# Reading the interface of a minibinder for a bacterial acetyltransferase

The target is ribosomal-protein-alanine N-acetyltransferase from a Chloroflexota bacterium. The site spans several strands, a stretch of helix and the surrounding loops, and mixes aromatic, aliphatic and polar side chains.

Target sequence: MTPRLLLRPMTLNDLDDVANLDGRAFGESGWSRRYFEGELTQSPISIFYVLADAQHRIMGYFGTWHVVDQLHLCTFAVDPDLQGHGFGALLLGCVIRLAQRLGCQLIQLEVRESNAVARSLYRSRGFTEEAIRPNLYANPREDGVLMGMPTPEQPQRLDRSSWSRFDARWPAGLMLRWDDRRGQLEERWPVR

The starting binder, 63 residues long: MTIEELYNKLEALAEKGDEDDAEIFNSLLGQLVEKLEKEPSALIKDYMQGVFRVTFAFLPSFL

Modelled complex:
């Protein structure tokens, strides 16, 4: 049985769960509930999404800043209990598709220099390392690596064979489709 | 306000880093983005890294 996943806009009702996930993933390096709330209610450039299961439990999230023709990935997490199962690659694929739907020409992000896993994931998806941002991060203090990629021109619906090529642990039969009317990616949406 | 004036005010607010300035920071940011949307792409390039830099500096991520 293939699990149902929904990528949908983050809302204020998600913030307790998102802040909890962020705290488990990042500890003191993470964002507070108040920072997420500020992004959702006050920011003119923020676009934040959650990945949820069929019971609406939050499995991961990302946050972006959209300015003109560029999308900046500013925060990104998978529930620590679910890491190593391809959800990071799925969420990054969703970020790329968001950039495509927005007409962005460029996607950028920063990552801790020490985060070899994330840097490898980003490189495998077409990001290249462009610059060092000295002392960008705290707790502990650390350089950041600026990474970027041109937005791919052709939005392709990933099928099972595409996902297995990029992450052999991805559940068989899972497919995501962008729903233009709802602004969401949905896996095997039921006819209703 | 001009694009340069807006950017300079945003930079000053980001350097100060006062959370009580969030509302005015986001208001000025919205104004800057609106003006950039109307400008030639060359001018947009001059300001794009700056916009993300001041936004990152004002609102912490992974601090």

All structures here are computed, and the effect of each edit is inferred from a model's assessment of the interface, not measured. Each mutant is built on the baseline, the best design so far, which is initially the starting binder. Edits always refer to binder residues.

## F52→Q and F56→M

On binder helix 3, F52 rests against target W65, V67, Q70 and H72, and F56 against target W65 and L136. What happens when both rings give way to flexible chains?

Prediction: Binding is expected to be weaker, and the baseline stays. The model cannot place this mutant reliably. Lost aromatic packing around target W65 is a plausible cause, though the two edits cannot be separated here.

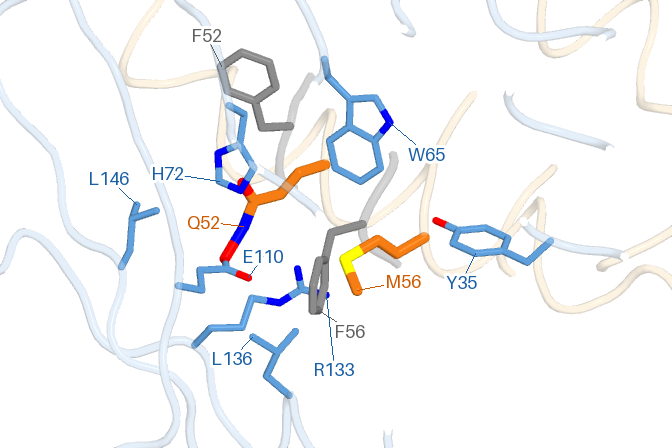
F52→Q and F56→M near target W65, H72 and L136, with old side chains in gray, new ones in orange and target residues in blue. The close-ups each come from a single predicted structure, whose polar contacts are dashed; a bond that most other predictions lack is treated as absent in the text.

## N26→I

Binder N26, on helix 2, lies against target Q42 and P44. Does swapping its amide for a branched hydrocarbon matter?

Prediction: The edit is predicted to be neutral and is not kept. I26 retains the contact with target Q42 but not P44, while binder S41 gains a hydrogen bond to target D69. The amide appears dispensable.

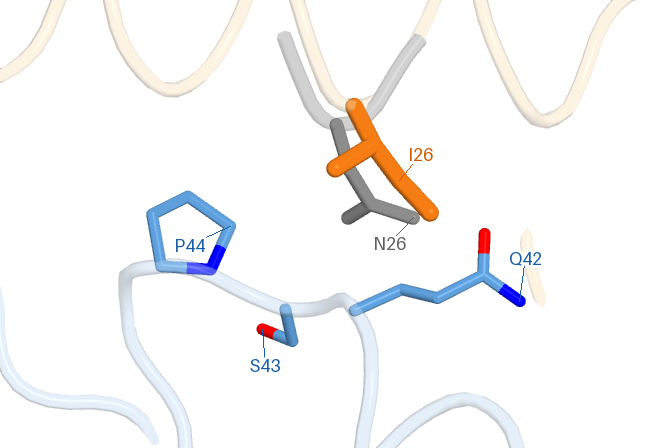
N26→I beside target Q42, S43 and P44.

## L36→H

Binder L36, also on helix 2, only grazes target V68. How does histidine fare here?

Prediction: The mutant is far less likely to bind, by the model, and is set aside without a dependable bound structure. The faint original contact does not explain this. Leucine may help hold the binder's helices together in a way a polar ring cannot.

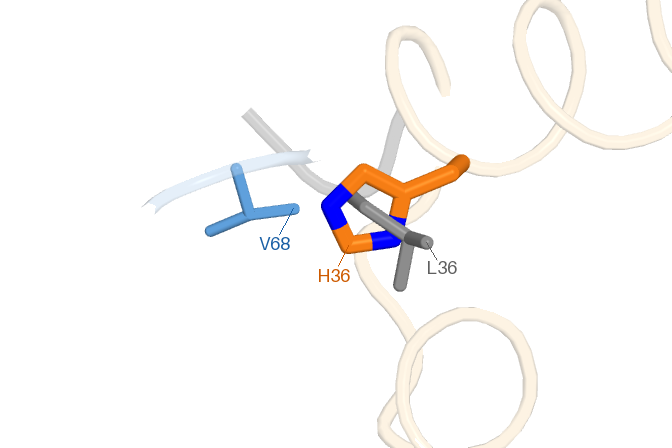
L36→H next to target V68.

## S41→K

Binder S41, on helix 3, makes no lasting contact with the target. What does a long, positively charged side chain do?

Prediction: Predicted binding is stronger, and S41→K enters the baseline. K41 lies against target loop residue D69 and forms a salt bridge with it. Lysine probably supplies both the reach and the complementary charge that serine lacks.

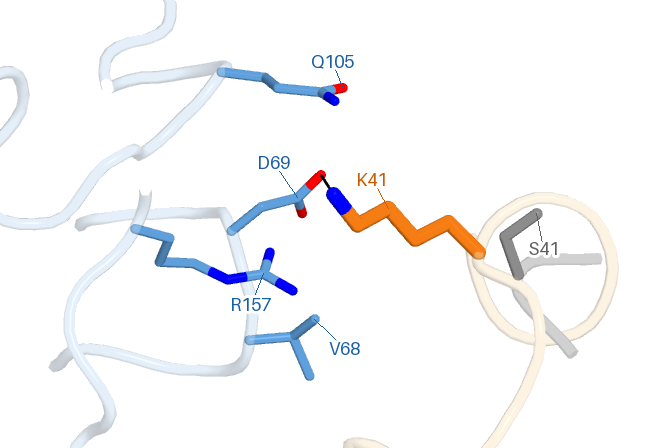
S41→K with target V68, D69, Q105 and R157.

## L63→Q

L63, the binder's last residue, sits in a loop and brushes target E28, S29 and N139. What follows from making it polar?

Prediction: Modelled binding is essentially unchanged, so the baseline keeps leucine. Q63 skims target S29, G30, W31, Y35 and N139. Neither side chain engages firmly, which may be why the swap matters little.

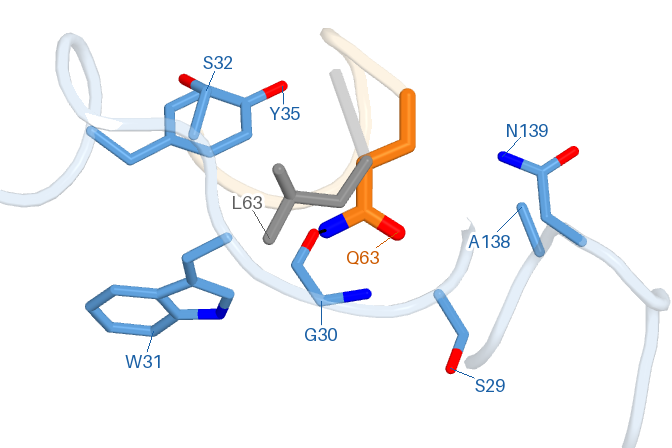
L63→Q near target S29, G30, W31, Y35 and N139.

## L29→M and K41→G

Binder L29, on helix 2, nestles against target P44 and I45, while binder K41 pairs with target D69. What is the effect of methionine and glycine in their places?

Prediction: The pair is predicted to be strongly deleterious and is dropped. No reliable bound arrangement emerges. Glycine cannot form the salt bridge and tends to loosen helices, and methionine may fit the target loop differently from leucine. Either edit could be responsible.

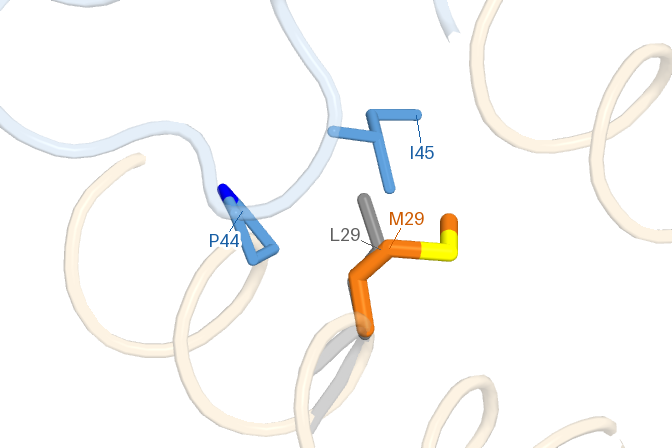
L29→M against target P44 and I45.

## E37→S and L63→Y

Binder E37, on helix 2, lightly touches target V68, and binder L63 has only glancing contacts with target E28, S29 and N139. What if the first shrinks and the second becomes aromatic?

Prediction: Predicted binding is weaker, and neither edit is kept. S37 still grazes target V68, and Y63 just reaches target S32. Elsewhere, binder K41 loses its packing and salt bridge with target D69, so part of the cost may be indirect.

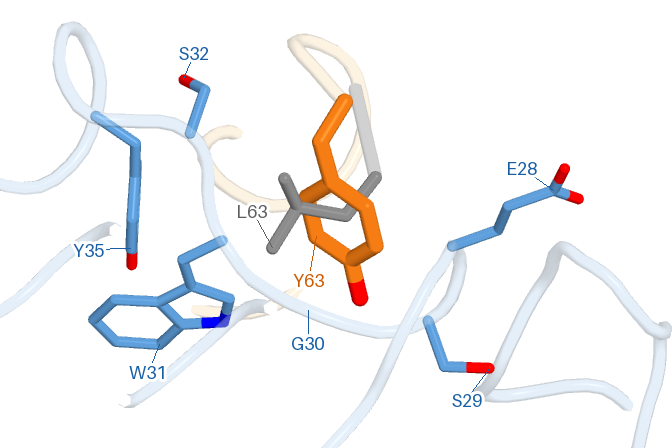
L63→Y near target E28, S29, W31 and S32.

## E19→D and Q49→S

Binder E19, on helix 2, forms a salt bridge with target R34. Binder Q49, on helix 3, hydrogen-bonds to target Q70 and Q108. How does shortening both side chains play out?

Prediction: By the model, this mutant is less likely to bind, so the baseline stands. D19 makes only marginal contact with target R34, and S49 bonds to target R133 instead of the former partners. Reduced reach is a likely explanation, but each edit's share is unknown.

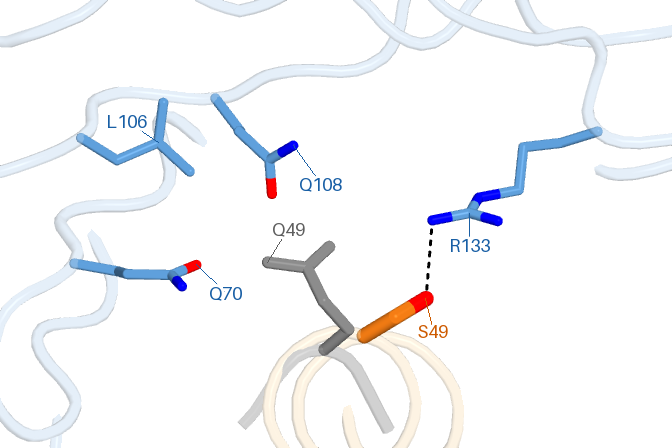
Q49→S among target Q70, L106, Q108 and R133.

## V33→L and F56→N

Binder V33, on helix 2, meets target V67, and binder F56 sits against target W65, L136 and Y137. What comes of enlarging the valine and replacing the ring with a small amide?

Prediction: Computed binding is much weaker, and both edits are discarded. The model finds no trustworthy placement. Asparagine probably cannot cover the hydrophobic patch as phenylalanine does, and leucine may crowd target V67, though neither edit is tested alone.

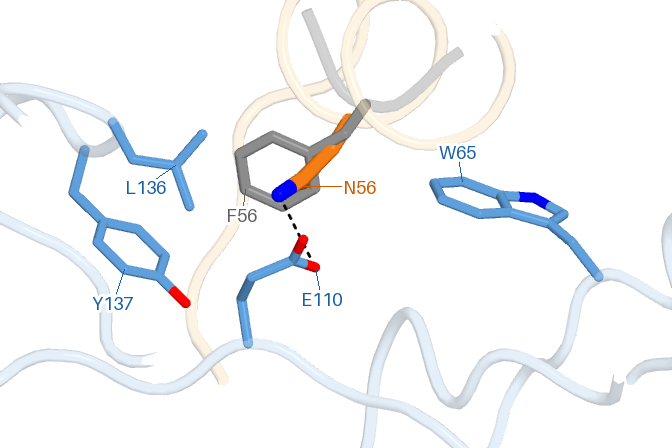
F56→N with target W65, E110, L136 and Y137.

## F52→K and L63→R

Binder F52 covers target W65, V67, Q70 and H72, whereas binder L63 only skirts target E28, S29 and N139. What happens with a positive charge at each position?

Prediction: The combination is predicted to be deleterious and is not carried forward. The binder shifts, and K52 hydrogen-bonds to target Q70 and Q108. R63 forms a salt bridge with target D22, lies against target F26, W31 and T75, and makes a hydrogen bond to T75 and a backbone one to target Y137.

Binder F56 also picks up target H72, but binder V33 and K41 lose target V67 and D69, respectively. The new contacts apparently do not make up for those given up.

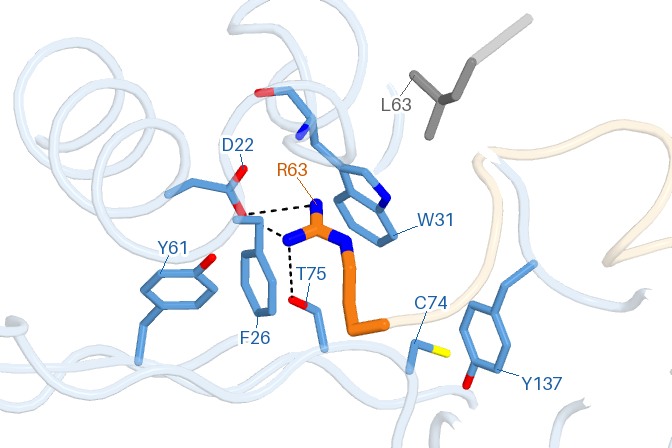
L63→R near target D22, F26, W31, T75 and Y137, with the old binder superimposed on the new pose.

## A22→S

Binder A22, on helix 2, makes faint contact with target Q42. What does adding a hydroxyl do?

Prediction: Expected binding is about the same, and alanine stays. S22 hydrogen-bonds to target Q42, while binder Q49 loses its bond to target Q108. The changes may cancel, or the new bond may be worth little more than one to water.

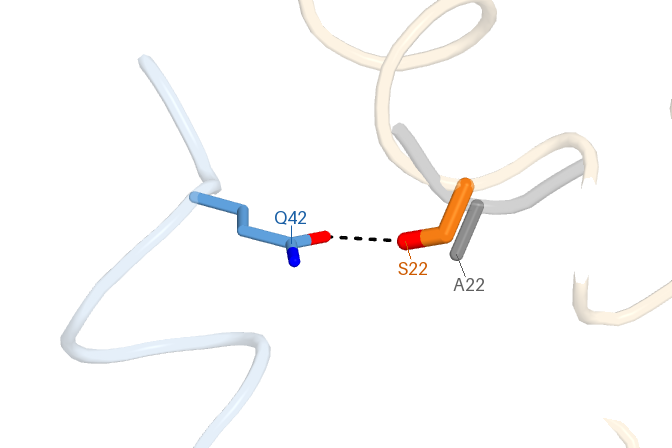
A22→S beside target Q42.

## K41→Y and F52→T

Binder K41 pairs with target D69, and binder F52 lies across target W65, V67, Q70 and H72. How does the design respond to gaining a ring at the first position and losing one at the second?

Prediction: This mutant is much less likely to bind, by the model, and is not adopted. Its placement is too uncertain to read contacts from. Tyrosine lacks lysine's charge, and threonine is small and less suited to a helix, so both may contribute.

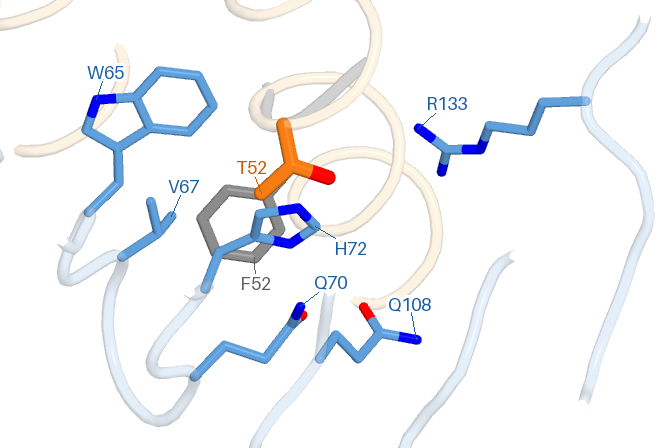
F52→T facing target W65, V67, Q70 and H72.

## F52→N

What happens when binder F52 alone changes, offering asparagine to its partners W65, V67, Q70 and H72 on the target's strands?

Prediction: Predicted binding is far weaker, leaving the baseline as it is. No well-defined complex results. This single edit shows that position 52 matters to the model in its own right, probably because a broad nonpolar ring covers these strands as a polar side chain cannot. That fits the losses in the mutants carrying glutamine, lysine or threonine here.

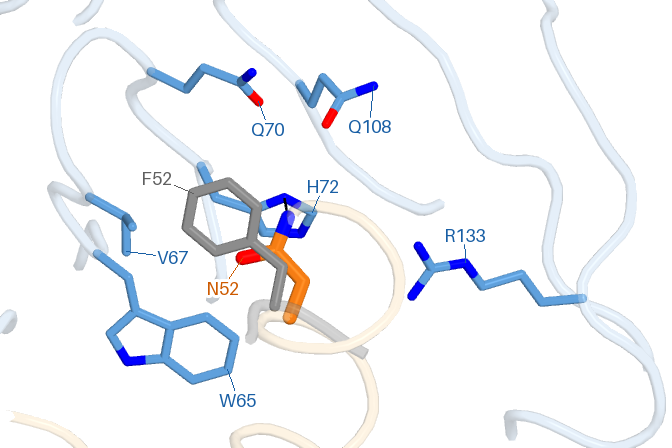
F52→N facing target W65, V67, Q70 and H72.

## E19→P and M48→I

Binder E19 forms its salt bridge with target R34, and binder M48, on helix 3, contacts target V68 and Q70 in the baseline. What is the effect of a rigid proline and a branched isoleucine?

Prediction: The pair is predicted to be strongly beneficial, and both edits join the baseline. P19 has no persistent target contact, while I48 fits against target V67, V68 and Q70. Binder K41 gains contact with target V68 but loses its salt bridge to target D69.

Isoleucine may fit the valine patch more snugly, and proline may steady the beginning of helix 2, but neither can be credited alone. The two lost salt bridges appear dispensable in this setting.

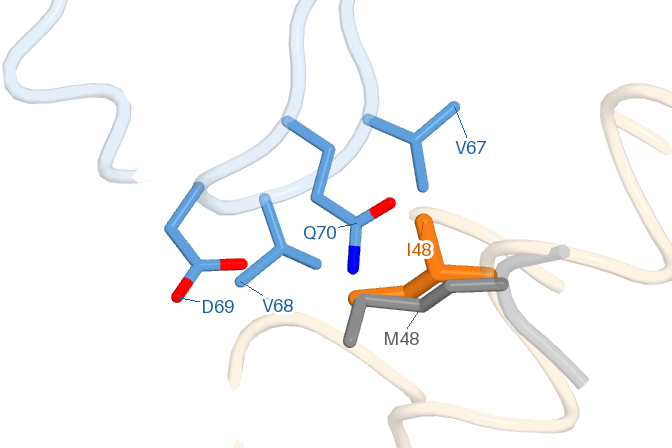
M48→I with target V67, V68, D69 and Q70.

## L59→M

Binder L59, on helix 3, leans on target W31 and Y35. How does a longer, unbranched side chain compare?

Prediction: The edit is neutral in the model and is left out. M59 keeps both partners and reaches target W65, while binder K41 loses contact with target V68. This aromatic patch seems to accept either hydrophobic side chain.

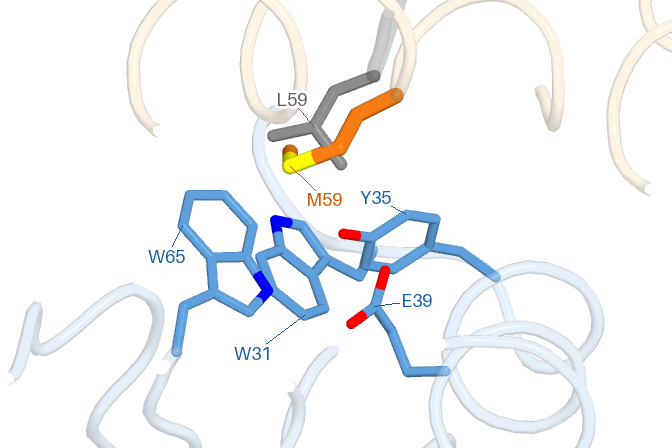
L59→M among target W31, Y35, E39 and W65.

## P60→Q and L63→Q

In this baseline, binder P60, late in helix 3, has no consistent target contact, and binder L63 rests on target W31. What does glutamine at both positions do?

Prediction: Modelled binding is stronger, and both edits are kept. Q60 brushes target W31 and L136, and Q63 maintains the contact with W31. Binder P19 now meets target R34, while binder K41 loses target V68.

Replacing proline may let helix 3 end more regularly. The neutral result for L63→Q alone is consistent with that idea, but it comes from a different baseline and does not settle which edit matters.

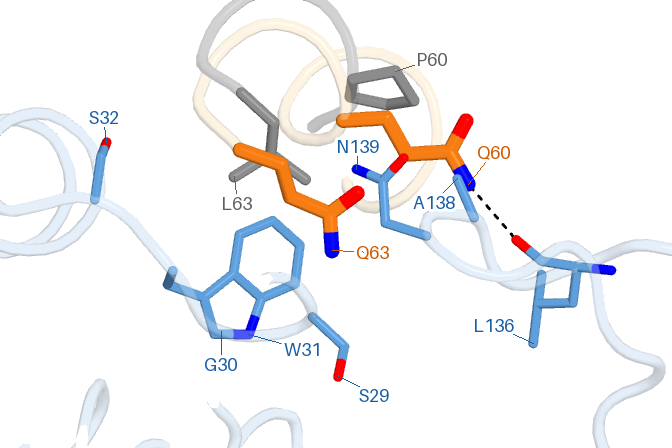
P60→Q and L63→Q near target W31, S32, L136 and N139.

## The resulting design

The best design overall carries E19→P, S41→K, M48→I, P60→Q and L63→Q. Its predicted binding is far stronger than that of the starting binder, and its interface is modelled with confidence.

Final sequence: MTIEELYNKLEALAEKGDPDDAEIFNSLLGQLVEKLEKEPKALIKDYIQGVFRVTFAFLQSFQ

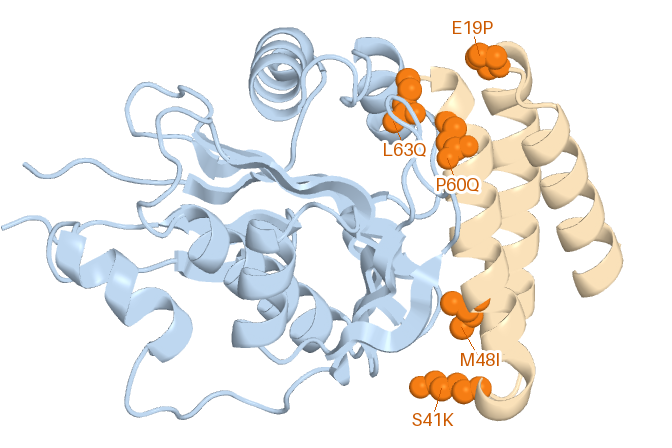
The whole final complex, with the target in pale blue, the binder in pale orange and the side chains that differ from the start as orange spheres.

## What this target wants from a binder

The predictions favor a hydrophobic face on binder helix 3, centered on aromatic rings. F52, over target W65, V67, Q70 and H72, has the clearest support. F56 covers target W31, W65, L136 and Y137, though its evidence comes from paired edits. Aliphatic side chains surround them: binder L29 on target P44 and I45, binder V33, I44 and I48 on the target's V67 and V68 patch, and leucine or methionine at binder position 59 by target Y35 and W65.

Around this center, the favored design has binder K41 beside target D69 and binder Q49 reaching target Q70 and Q108. Binder P19, D20 and F62 meet target R34, with D20 supplying a salt bridge. Glutamines at binder positions 60 and 63 are favored together.

The predictions argue against polar or charged replacements for binder F52 and against histidine at binder position 36. Less directly, they discourage losing the ring at 56, replacing the lysine at 41 with glycine or tyrosine, and introducing aspartate at 19 together with serine at 49. An added hydrogen bond or salt bridge does not by itself ensure stronger predicted binding, especially when the central packing is lost.